Biochemist: The target is a bacterial DUF4242 domain-containing protein, or possibly one domain of it: MPRYLIERTFPDGLNLPMNDIGATALGGIIMRNAEKGVTWVQSFVSPDKSKSFCIYDSPSPEAIRSTAQKNSLPVDKITEVRVLDPYFYR

The starting binder is a nanobody, numbered sequentially rather than by an antibody scheme: QVQLVESGGGLVQAGDSLRVSCAGSGFPSMPLIMGWFRQAPGKEREFVASILQGGRSEYADSVRGRFTISRDNAESMMYLQMNSLKPEDTAVYYCAALVIPPKRDFLKNNKFYWGQGTQVTVSS

Folding the sequences together gives this model.
Amino acid sequence: MPRYLIERTFPDGLNLPMNDIGATALGGIIMRNAEKGVTWVQSFVSPDKSKSFCIYDSPSPEAIRSTAQKNSLPVDKITEVRVLDPYFYR
Amino acid sequence: QVQLVESGGGLVQAGDSLRVSCAGSGFPSMPLIMGWFRQAPGKEREFVASILQGGRSEYADSVRGRFTISRDNAESMMYLQMNSLKPEDTAVYYCAALVIPPKRDFLKNNKFYWGQGTQVTVSS
């Protein structure tokens, strides 16, 4: 499964509700994306919450764009990536 | 090896109740999210319900108020209680689980697992 880096910009800042409704909605989004083969691995968020850098496994960039559109998430750039980890250099 | 095995499907009448179960095994860690999807003949697979490790759940609008998802983390079981069943609920119901690899192991891809499905048929 290819791995991608997704860059996103949030002009008004990333607003993730920290209540039961937000937590429940996030779980459903994750499951619906994973059903399309778009599996969230990890995200990094800038301190001012204006940008995110999300790592996903996906069959294609098109699947990432489709699920992002359904979830109303911006997509600035999608780059196919490989893991480079210090643990490999032994 | 991770396995998900559904059971409890069958033929019922409209208005009846049915409970389907999903038995999980071989998980390297407790699934973060488990859920149910369904697929009727000739239709796209659709989300039914999901439940987080902590018990919070979400439902598709078409089943909200009629279906209840639950999970038993200690037994690696998940359940879907389906009440007031309608003919349009007829589908193959698939169990699914999202498992996160140990935090140090970014090399391992995908932690999303499917069961083989169980048939639920609701006659009018």

Where is the site?

Structural biologist: It covers the target's helical stretch from D20 to K36, the strand from T39 to Q42, and a patch formed by R3, V83, D85, Y87 and F88. The starting nanobody has no reliable pose. Every structure and outcome here is a prediction, with nothing measured in a lab.

Biochemist: The first round changes the binder's L to F at position 52 and R to G at 56, both in CDR2, and L to F at 98 in CDR3. What happens?

Structural biologist: Computed binding goes up sharply, and this becomes the running best. A defined pose appears, with binder F52 against target A23, G56 grazing T24, and F98 against I30. The rings plausibly cover nonpolar helix surface, but this round cannot apportion credit.

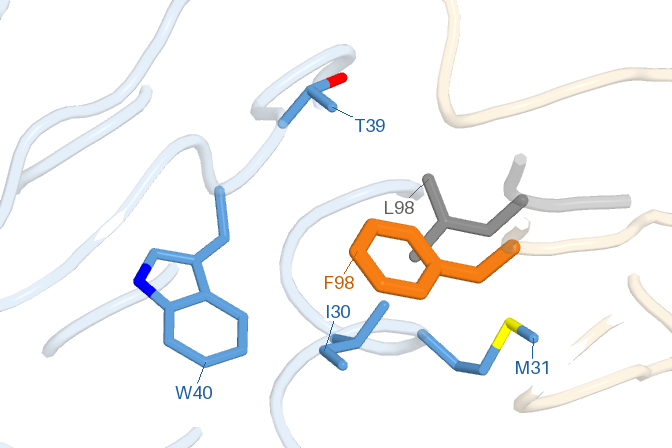
L98F beside target I30, M31, T39 and W40, with the old side chain gray, the new one orange and target residues blue. In every panel, a dashed line is a polar contact in that particular model; the text follows the consensus of the predictions, so the two can differ.

Biochemist: Next, in CDR3: R to S at position 104, L to G at 107 and F to V at 112?

Structural biologist: Predicted affinity holds about level, so none is kept. S104 loses a faint contact with target Q42, G107 gives up packing on V83 and F88, and V112 keeps A34 but loses M31. New hydrogen bonds to target R3 and V41 may offset the losses.

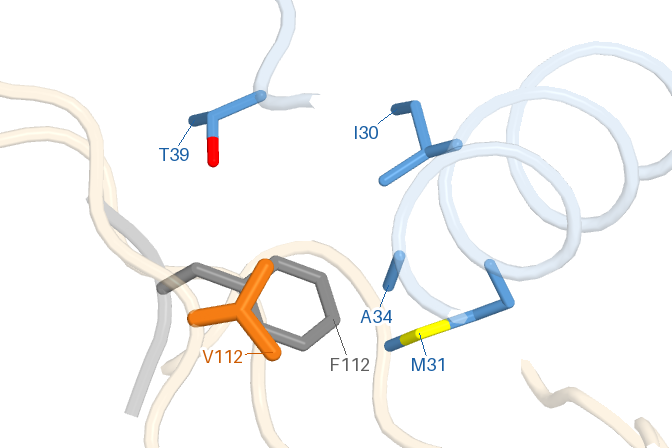
F112V with target I30, M31, A34 and T39.

Biochemist: And G to T at position 35 in CDR1, with R to P at 104?

Structural biologist: That is a far poorer predicted binder, and both are dropped. Binder G35 had just reached target M31, and R104 had brushed Q42; now no dependable pose remains. Threonine could crowd the methionine, or proline could distort CDR3.

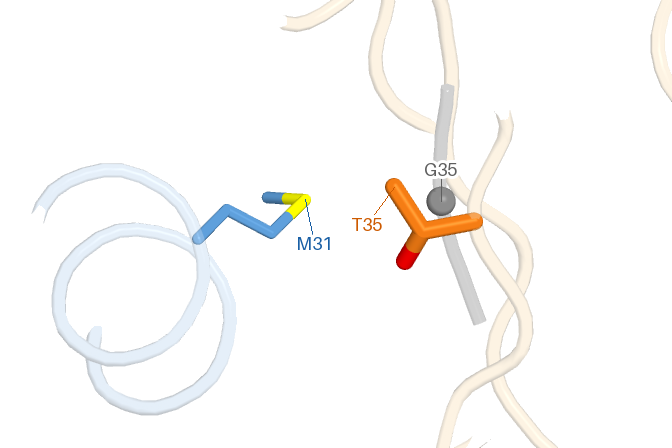
G35T with target M31.

Biochemist: What about K to G at position 108, in CDR3?

Structural biologist: Predicted affinity increases, giving a new running best. The lysine had no stable target contact, while glycine lightly touches R3 and V41. Binder R104 and L107 gain hydrogen bonds to the target's V41 backbone and R3 respectively, though N109 loses two. Glycine's flexibility probably lets the loop settle differently.

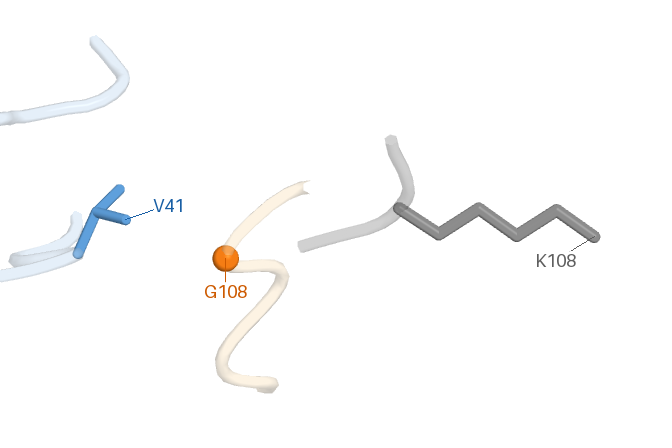
K108G with target V41, the old binder laid onto the new pose.

Biochemist: Suppose F goes back to L at position 98?

Structural biologist: Computed binding goes down steeply, so F98 stays. Leucine still meets target I30, but packing disappears elsewhere: binder F47 on R32, F106 on D85 and W114 on A34. I infer that the broader ring helps seat the whole interface.

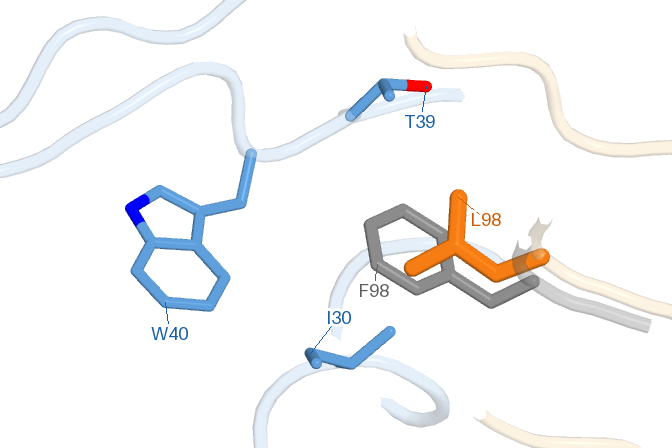
F98L with target I30, T39 and W40.

Biochemist: Then F to Y at position 98, together with G to K at 108?

Structural biologist: Predicted affinity decreases, and neither is retained. Tyrosine keeps target I30 and adds a hydrogen bond to the W40 backbone. K108 packs on Q42 and bonds to R3 through its backbone, but binder R104 loses its bond to V41. Undoing the glycine could explain the decline, so tyrosine's own effect is unresolved.

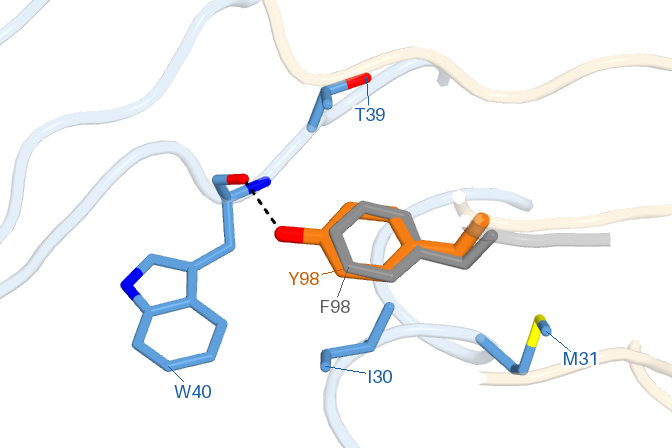
F98Y with target I30, M31, T39 and W40.

Biochemist: How does F to W at position 106, in CDR3, fare?

Structural biologist: Computed binding is essentially unchanged, and F106 remains. Phenylalanine lay against target D85 and Y87. Tryptophan lies against Q42 and D85, with a hydrogen bond to D85 and a backbone one to R3. Those bonds may merely compensate for leaving Y87.

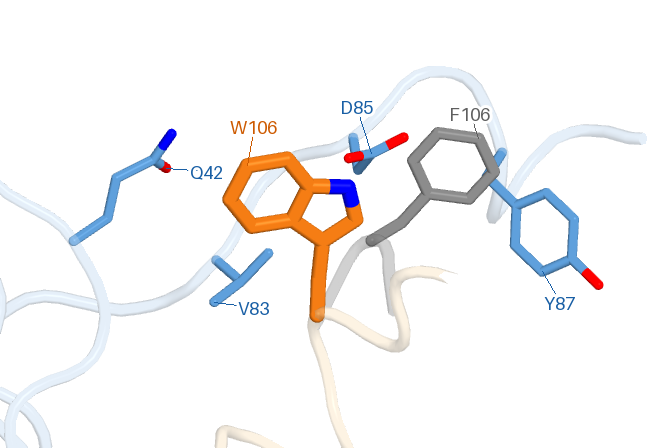
F106W with target Q42, V83, D85 and Y87.

Biochemist: What does I to V at position 33, in CDR1, do?

Structural biologist: It makes a better predicted binder and joins the running best. Isoleucine covered target G27 and M31; valine covers those and I30, while binder F112 gains T39. Target G27 has no side chain, so a shorter partner may let the helix come closer.

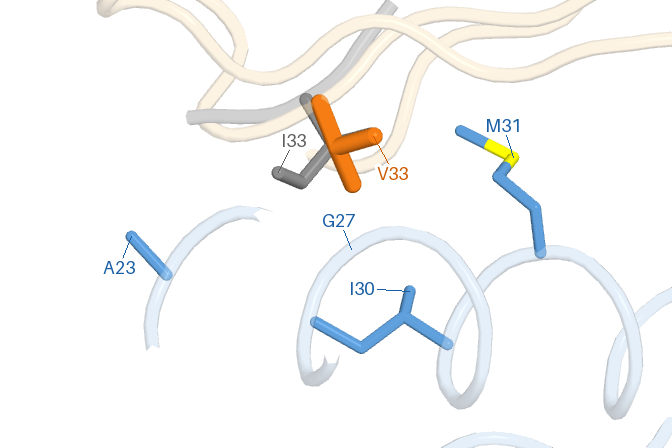
I33V with target A23, G27, I30 and M31.

Biochemist: Now G to S at position 56, plus K to E at 111 in CDR3?

Structural biologist: Predicted affinity decreases greatly, and both are discarded. Where glycine skimmed target T24, serine packs on it and hydrogen-bonds to D20. Position 111 has no lasting contact either way. However, binder E58 loses its salt bridge to R32, V33 loses I30, and F37 loses A34. The binder seems to shift along the helix, and either replacement could be responsible.

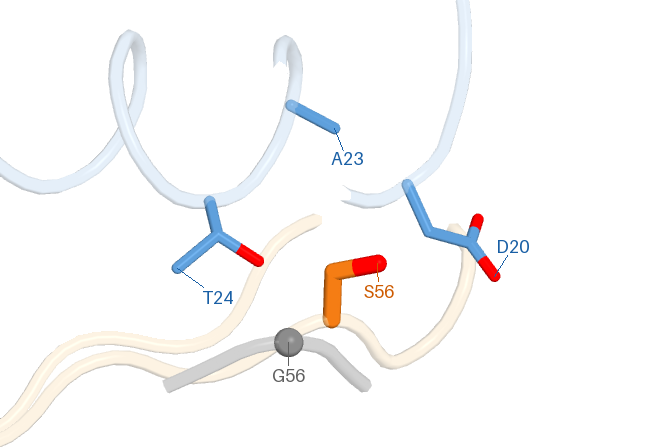
G56S with target D20, A23 and T24.

Biochemist: And Q to R at position 53, in CDR2?

Structural biologist: Computed binding barely moves, so Q53 stays. Neither side chain holds a target contact, leaving the added charge without a partner. Some extra CDR3 packing on target V83, Y87 and F88 brings no clear benefit.

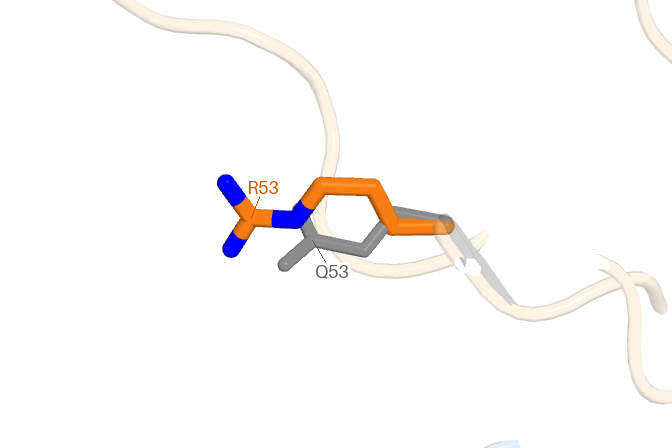
Q53R, with no target residue close enough to draw.

Biochemist: What about G to D at position 35?

Structural biologist: Computed binding goes down a long way, and glycine is kept. Aspartate presses on target M31, which glycine only grazed, while binder V33 and F37 lose that methionine and F47 loses R32. A charged group probably intrudes on the nonpolar space M31 occupies. Crowding would also fit the earlier threonine result.

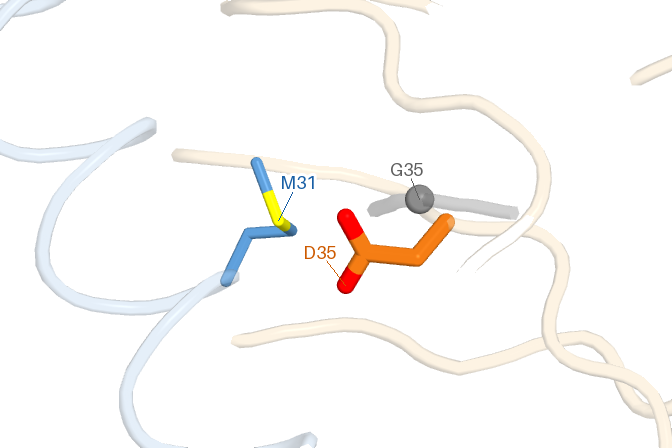
G35D with target M31.

Biochemist: N to W at position 110, in CDR3?

Structural biologist: The result is a poorer predicted binder, so N110 remains. Asparagine hydrogen-bonds to the target backbone at both W40 and V41. Tryptophan packs on V41 but keeps only the V41 bond, and binder R104 loses its own bond there. A small amide appears to suit this strand better than a bulky ring.

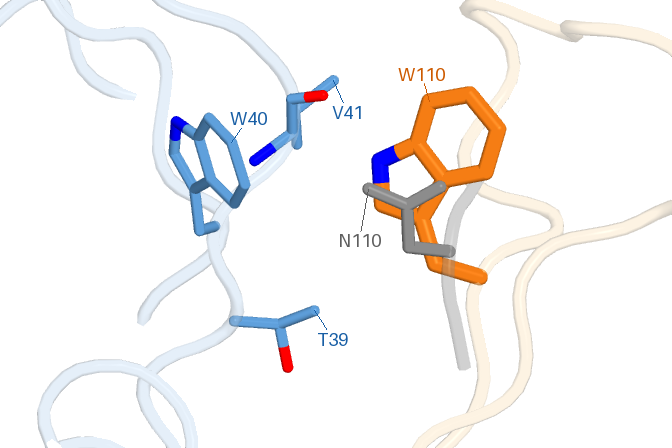
N110W with target T39, W40 and V41.

Biochemist: How about F to I at position 52 with F to P at 106?

Structural biologist: Predicted affinity increases, and both enter the running best. Binder I52 adds target T24 to the A23 contact. F106 had a backbone hydrogen bond to R3 in the preceding pose, whereas proline rests on D85, Y87 and F88, and neighbouring L107 gains V83. Proline may stiffen the loop against this largely nonpolar patch, but the two contributions cannot be separated.

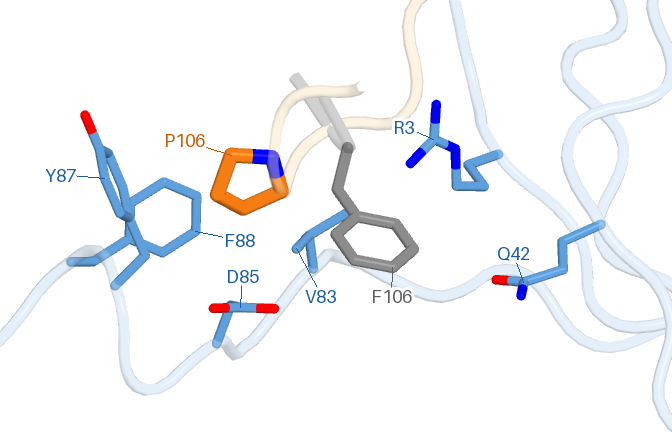
F106P with target R3, Q42, V83, D85, Y87 and F88.

Biochemist: And I to V at position 52?

Structural biologist: Predicted affinity stays much the same, and I52 is retained. Valine keeps target T24 but lets go of A23, suggesting some tolerance for a shorter branched side chain.

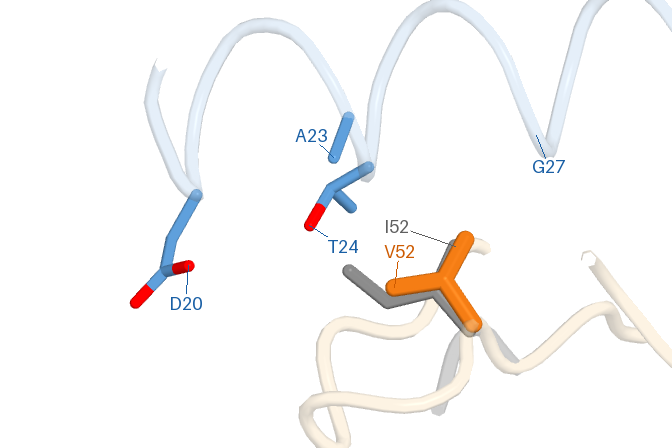
I52V with target D20, A23, T24 and G27.

Biochemist: What follows from A to F at position 97, at the base of CDR3?

Structural biologist: It is neither a better nor a poorer predicted binder, so A97 stays. Both residues make only glancing contact with target M31, so the ring apparently adds no useful packing.

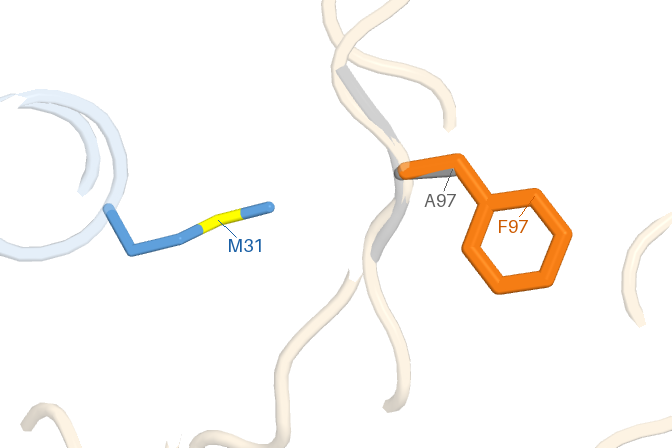
A97F with target M31.

Biochemist: And E to Y at position 58, in CDR2?

Structural biologist: Computed binding goes down, and E58 is kept. Glutamate packed on target T24 and formed a salt bridge with R32. Tyrosine packs on G28 and R32 and hydrogen-bonds to the arginine, but a neutral hydroxyl probably cannot make up for the lost charge pairing.

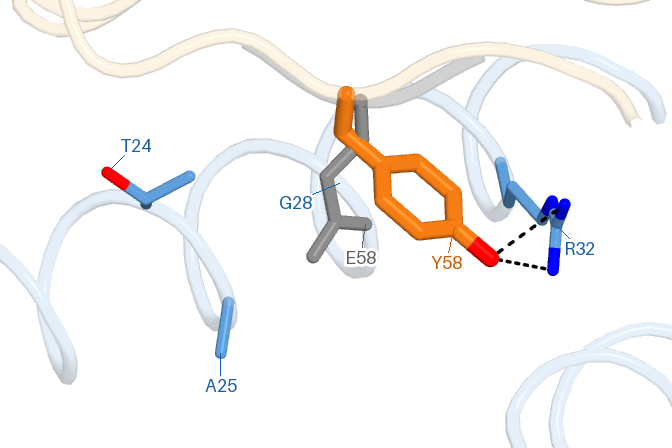
E58Y with target T24, A25, G28 and R32.

Biochemist: Which design comes out best overall?

Structural biologist: The one carrying V33, I52, G56, F98, P106 and G108. It has a confidently modelled interface and is a far better predicted binder than the start: QVQLVESGGGLVQAGDSLRVSCAGSGFPSMPLVMGWFRQAPGKEREFVASIIQGGGSEYADSVRGRFTISRDNAESMMYLQMNSLKPEDTAVYYCAAFVIPPKRDPLGNNKFYWGQGTQVTVSS

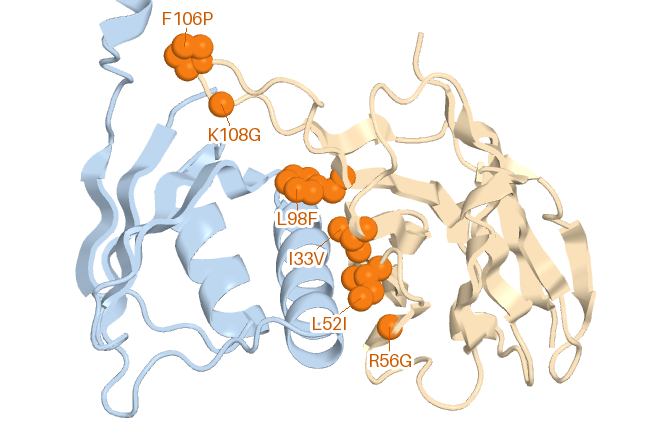
The whole final complex, target pale blue and binder pale orange, with side chains that differ from the start as orange spheres.

Biochemist: So what does this target want from a binder?

Structural biologist: The predictions favor a close nonpolar fit around target I30, M31 and A34. That means phenylalanine at binder position 98, valine at 33 and glycine at 35, supported by F37, F47, F112 and W114. A branched nonpolar residue at 52 covers target T24, while binder E58 and E44 pair with target R32 and K36.

In CDR3, they favor glycine at 108 and asparagine at 110, with N110 and R104 bonding to the target's strand backbone. Binder P106 and L107 cover the patch around target F88.

They argue against leucine at 98, aspartate at 35, tryptophan at 110 and giving up the negative charge at 58. An extra hydrogen bond or a larger ring offers little when the surrounding fit suffers.